# Side-chain choices for a minibinder against a HEPN domain

A glycine, the one residue with no side chain, sat in a helix within the binding site of our target, a HEPN domain-containing protein. It left a patch of backbone open to approach, with a tyrosine, serines and arginines nearby.

Here is the target sequence: MVATDRVKEIFTDARSLQDDALRRLDQGDIRDAAEKAWCATRRATDDLAVARTGEEPHTTARTSNDDDALASRDNSIKPLVGRYYSRISQLHGSCFYDGICNEETERRIHQTIDYIRDAEALTA

And here is the 64-residue minibinder we started from: MSPSRRRRLERALRQLRRAIAAGDDQAAIYALGLFIDPESGTADPEILEVIRSNPRLREAFLPQ

However plausible they look, all the structures and outcomes here were computed, and none was measured.

In the starting model, the binder's fourth helix covered that glycine, Gly82. Its second helix lay along target Tyr85, Ser86 and Ser89, and the loop after it reached toward target Arg83 and Arg87. Each trial was made from, and compared with, the best design so far, which I'll call the parent sequence.

## 1. E39W

Introducing E39W into the binder sharply decreased its predicted affinity for the target. Glu39, in the binder's loop, had formed salt bridges with target Arg83 and Arg87 and rested against Gln111. With tryptophan there, the binder could not be placed with confidence. A bulky, neutral ring presumably could not stand in for a carboxylate between two positive charges.

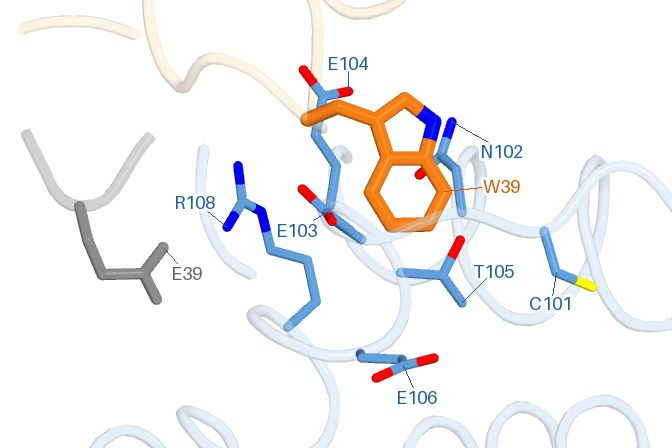
E39W laid onto the parent's pose near target Glu104, Thr105 and Arg108, with the old side chain gray, the new one orange and target residues blue. Here and below, any dashes link polar atoms that lie close in one sampled model; a bond that most other predictions lack is treated as absent in the text.

## 2. G33V

With G33V in place, the binder underperformed the parent sequence in predicted binding. Gly33, in its second helix, had made a backbone hydrogen bond to target Ser86, and the valine variant had no reliable docking position. Glycine lets helices approach closely, so a branched side chain may have pushed them apart.

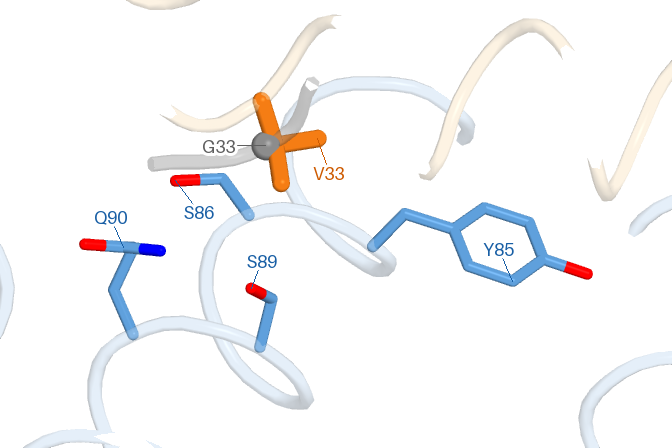
G33V with target Tyr85, Ser86, Ser89 and Gln90.

## 3. Y30L, I36D and E39Y

With Y30L, I36D and E39Y, the modelled complex seemed far more loosely bound. Binder Tyr30 had leaned from the second helix onto target Ile88 and Ser89, while in the loop Ile36 had grazed target Ser86 and Arg108, and Glu39 had paired with its arginines. No convincing arrangement remained. Losing the glutamate could have been enough, but this trial could not separate the three changes.

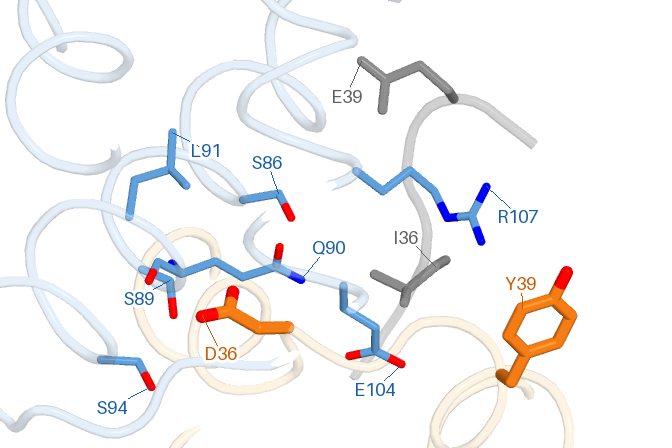
E39Y and I36D overlaid on the parent's pose, near target Ser86, Gln90, Glu104 and Arg107.

## 4. F61Y

Here's the takeaway for F61Y: predicted binding improved greatly, and the variant became the parent sequence. Both rings, projecting from the binder's fourth helix, lay over target Gly82, where the missing side chain leaves room for a flat group. Neighbouring binder Ala60 gained a contact with target Val81. The added hydroxyl had no evident partner, so the contacts hardly explained the size of the gain.

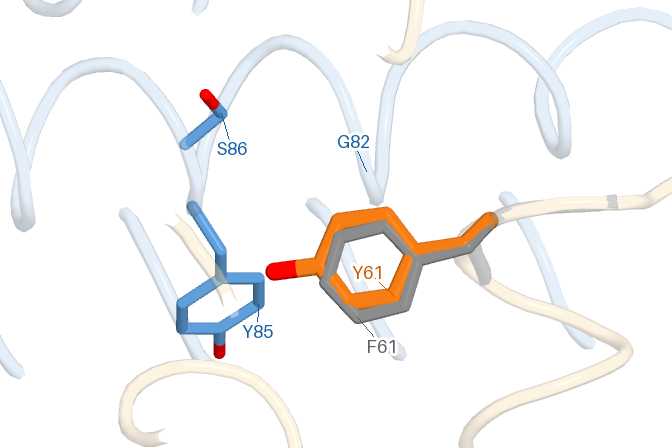
F61Y beside target Gly82, Tyr85 and Ser86.

## 5. I29R, L32A and I36A

Once the binder acquired I29R, L32A and I36A, the complex was expected to be more stable, and all three were carried forward. In the second helix, Arg29 kept the isoleucine's contact with target Tyr85 and added a salt bridge to Asp68. Arginine plausibly suited this spot because its long stem can lie on a ring while its tip reaches an acid.

Binder position 32 had no lasting contact before or after, and the backbone hydrogen bond at position 36 moved from target Arg108 to Gln90. Elsewhere, binder Arg8 met target Ile100, the Gly33 backbone bonded to target Gln90, and Asp37 paired with target Arg108, while Leu34 let go of target Gln90 and Ser94. No single change could be given the credit.

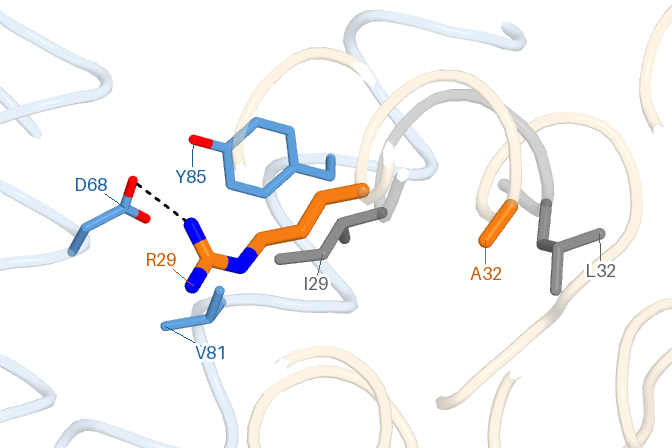
I29R and L32A, shown with target Asp68, Val81 and Tyr85.

## 6. A36Q, D37W and P38S

Following A36Q, D37W and P38S, all in the binder's loop, the computed complex was much less stable. Position 36 lost its backbone bond to target Gln90. Trp37 reached target Gly82 and bonded to Arg108 through its backbone, but gave up the aspartate's salt bridges to Arg107 and Arg108. Ser38 only brushed target Arg83, where proline had fitted against both Gly82 and Arg83. Lost charge pairing and a floppier loop may both have contributed.

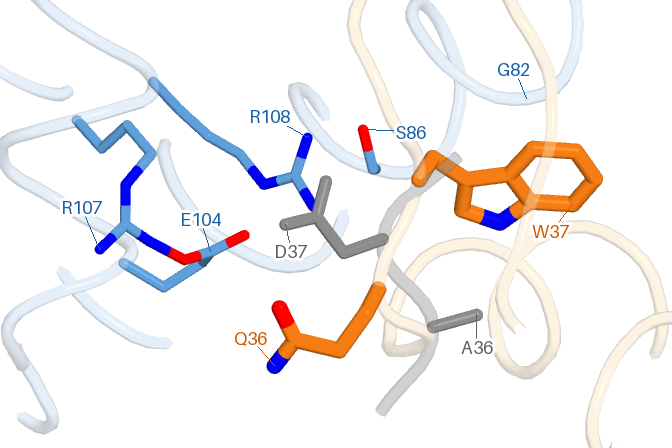
D37W and A36Q among target Gly82, Ser86, Glu104, Arg107 and Arg108.

## 7. E39D

Introducing E39D greatly lowered the binder's predicted affinity. Where Glu39 had bridged target Arg83 and Arg87, the aspartate variant yielded no trustworthy complex. Notice that the charge stayed the same and the side chain was only one methylene shorter. This suggested that reach mattered as well as charge.

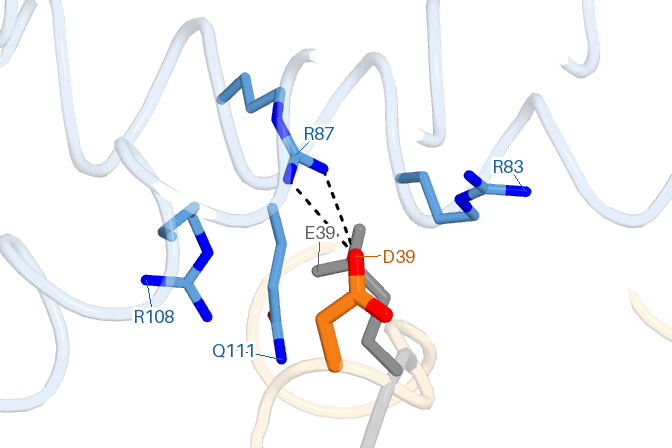
E39D with target Arg83, Arg87, Arg108 and Gln111.

## 8. A36G, D37L and Y61F

With A36G, D37L and Y61F in place, the binder was predicted to underperform the parent sequence. Gly36 lost the backbone bond to target Gln90, and Leu37 traded salt bridges with target Arg107 and Arg108 for glancing contact with Gly82 and Ser86. Binder Phe61 still covered target Gly82, and Glu39 gained a salt bridge to target Arg108. The lost contacts pointed to the loop as the likelier cause.

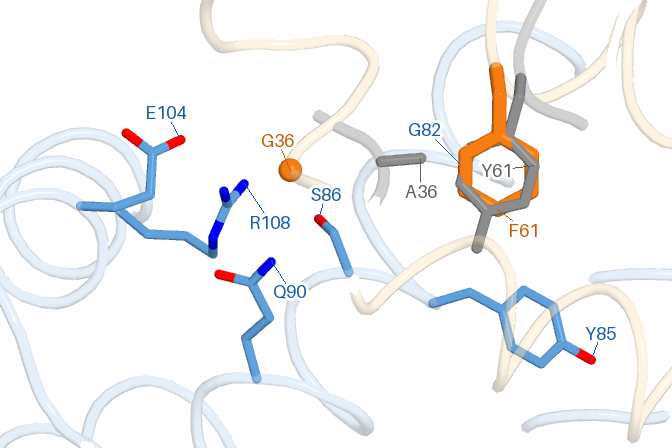
Y61F and A36G, shown with target Gly82, Tyr85, Gln90 and Arg108.

## 9. Y61F

With Y61F alone, the modelled complex seemed more tightly bound, and this became the parent sequence. The ring stayed on target Gly82. Binder Ala36 gained a backbone bond to target Ser86, though Asp37 came near the like charge of target Glu104 and Glu39 lost touch with target Gln111.

So tyrosine had won in the starting sequence, and phenylalanine won after the changes of trial 5. The preference may have depended on the rest of the binder, but the contacts did not explain the reversal. The result also implicated the two loop changes in the loss seen in trial 8.

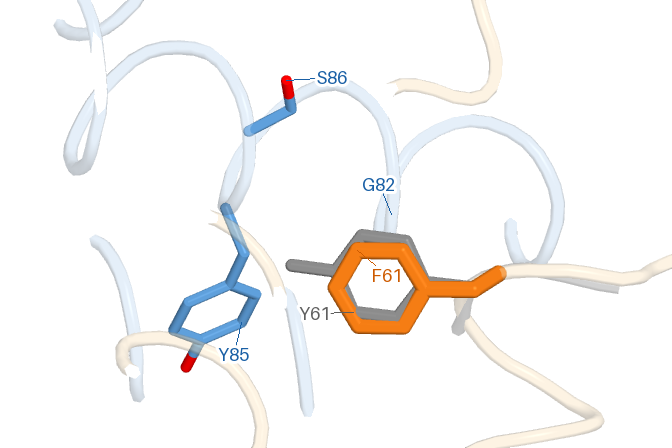
Y61F beside target Gly82, Tyr85 and Ser86.

## 10. R29F, G33Q and L34Q

The takeaway for R29F, G33Q and L34Q was that predicted binding deteriorated badly. Along the binder's second helix, Arg29 had engaged target Asp68 and Tyr85, Gly33 had bonded to target Gln90, and Leu34 had touched target Ser89. The variant's placement was uncertain. Crowding at position 33 would fit the earlier valine result, although the other changes could have contributed.

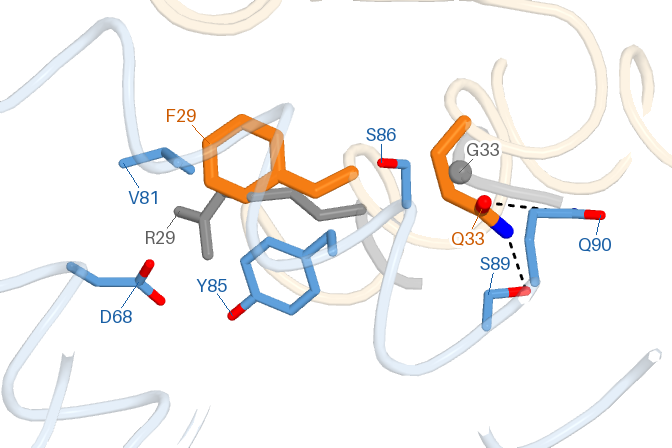
G33Q and R29F with target Asp68, Tyr85, Ser86 and Gln90.

## 11. D37P

When the binder acquired D37P, the complex was expected to be far less stable. Asp37 had rested on target Ser86 and formed a salt bridge with Arg108, whereas proline offered that arginine only a backbone hydrogen bond. Binder Leu34 gained a backbone bond to target Gln90, but Ala36 lost its bond to target Ser86, and Pro38 came away from target Gly82 and Arg83. Proline probably reshaped the loop as well as removing its charge here, outweighing any relief from repulsion by target Glu104.

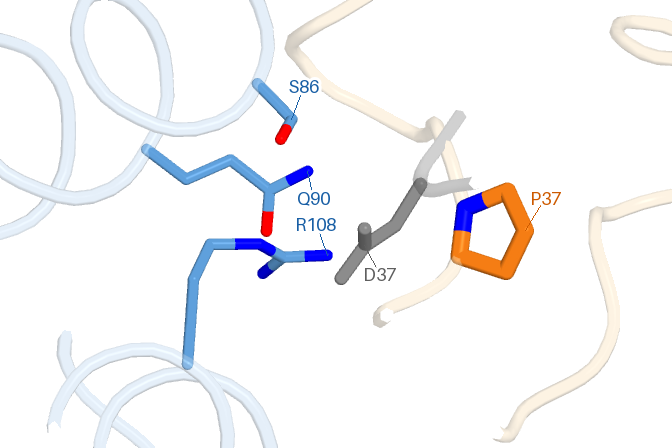
D37P near target Ser86, Gln90 and Arg108.

## 12. A21E

Following A21E, the computed complex was about equally stable, and the parent sequence stayed. Neither alanine nor glutamate at this position in the binder's first helix made a persistent contact with the target, which probably explained why the new charge mattered so little.

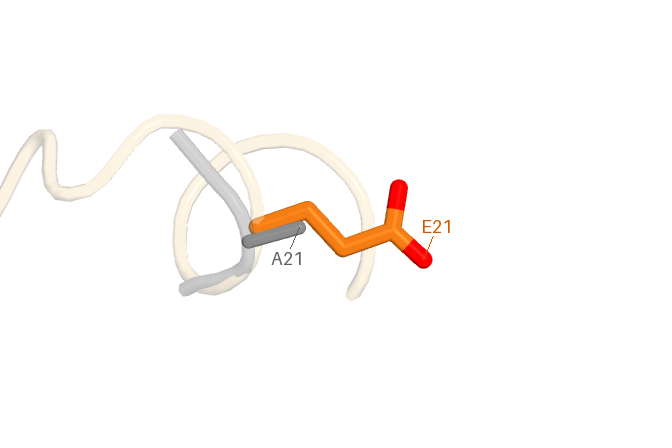
A21E, with no target residue close enough to be drawn.

## 13. A60Q

Introducing A60Q left the binder's predicted affinity essentially unchanged, and it was not kept. Both residues touched target Val81 from the fourth helix and made a backbone-to-backbone hydrogen bond with Gly82, while some loop contacts were reshuffled. Since that bond needs no side-chain atoms, the position could plausibly accept either residue.

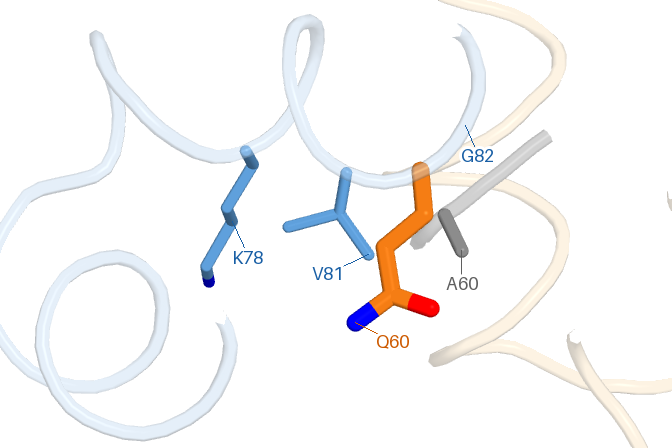
A60Q beside target Lys78, Val81 and Gly82.

## 14. R29F, P38S and E39T

With R29F, P38S and E39T in place, the binder fell far short of the parent sequence in predicted binding. The changes removed the side chains that had paired with target Asp68, nestled against Gly82 and Arg83, and bridged Arg83 and Arg87, respectively. No dependable binding geometry emerged. That matched every other replacement of binder Glu39, though its share was not isolated here.

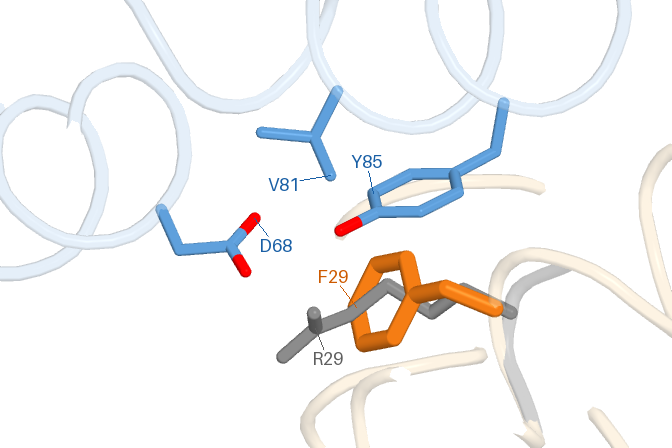
R29F superimposed on the parent's pose, with target Asp68, Val81 and Tyr85.

## 15. R8I, D37T and F61Q

With R8I, D37T and F61Q, the modelled complex seemed much more loosely bound. Binder Arg8, in the first helix, had touched target Ile100, Asp37 had paired with target Arg108, and Phe61 had covered target Gly82. The variant could not be positioned reliably. Removing both a salt bridge and the aromatic cover was a plausible cause, but the blame could not be divided.

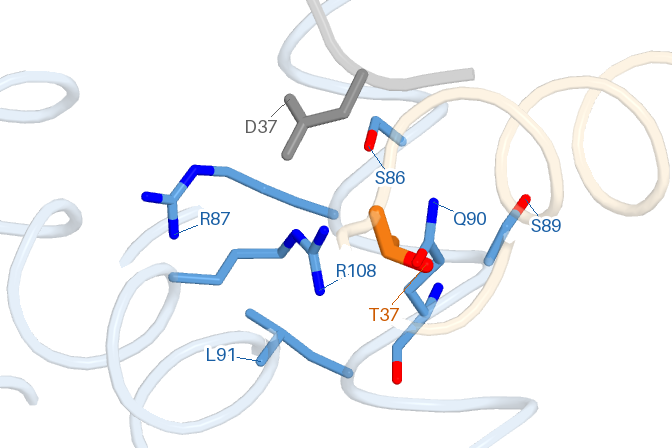
D37T laid onto the parent's pose, near target Ser86, Arg87, Gln90 and Arg108.

## 16. R29Y

Here's the takeaway for R29Y: predicted binding held roughly steady, so the parent sequence stayed. Tyr29 gave up the salt bridge and instead lay against target Asp68, Val81 and Tyr85. Binder Gln26 and Ala36 lost their hydrogen bonds to target Asp68 and Ser86, respectively, while Asp37 moved clear of target Glu104. The ring's broader contact may have made up for the lost polar interactions.

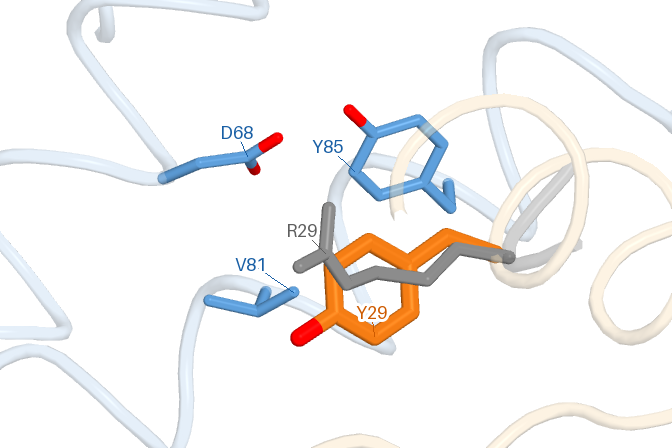
R29Y with target Asp68, Val81 and Tyr85.

## What this target wants from a binder

The best design overall came from trial 9: MSPSRRRRLERALRQLRRAIAAGDDQAARYAAGLFADPESGTADPEILEVIRSNPRLREAFLPQ

It was predicted to bind far better than the start, from which it differed by I29R, L32A and I36A, position 61 having returned to phenylalanine.

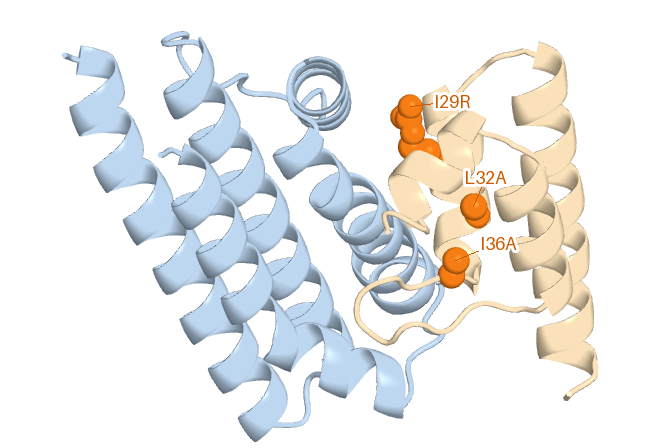
The whole final complex, with the target pale blue, the binder pale orange and the side chains that differ from the start as orange spheres.

The predictions favored an acidic binder loop facing the target's arginines: a full-length glutamate at 39 for Arg83 and Arg87, and an aspartate at 37 for Arg108. Binder Ala36 and Pro38 also made loop contacts, though those positions were never changed alone.

On the second helix, they favored glycine at 33 and a large side chain at 29 against target Tyr85, with arginine and tyrosine doing about equally well. Binder Gln26 supplied hydrogen bonds to target Asn65 and Asp68, and Tyr30 and Leu34 covered target Ser89, but none of these was tested individually. On the fourth helix, the predictions favored an aromatic ring at 61 over target Gly82, either phenylalanine or tyrosine depending on the surrounding sequence.

They tolerated glutamate at binder position 21 and glutamine at 60. What they argued against was shortening or neutralizing Glu39, adding bulk at Gly33, and trading Asp37 for proline or, less certainly, other uncharged residues.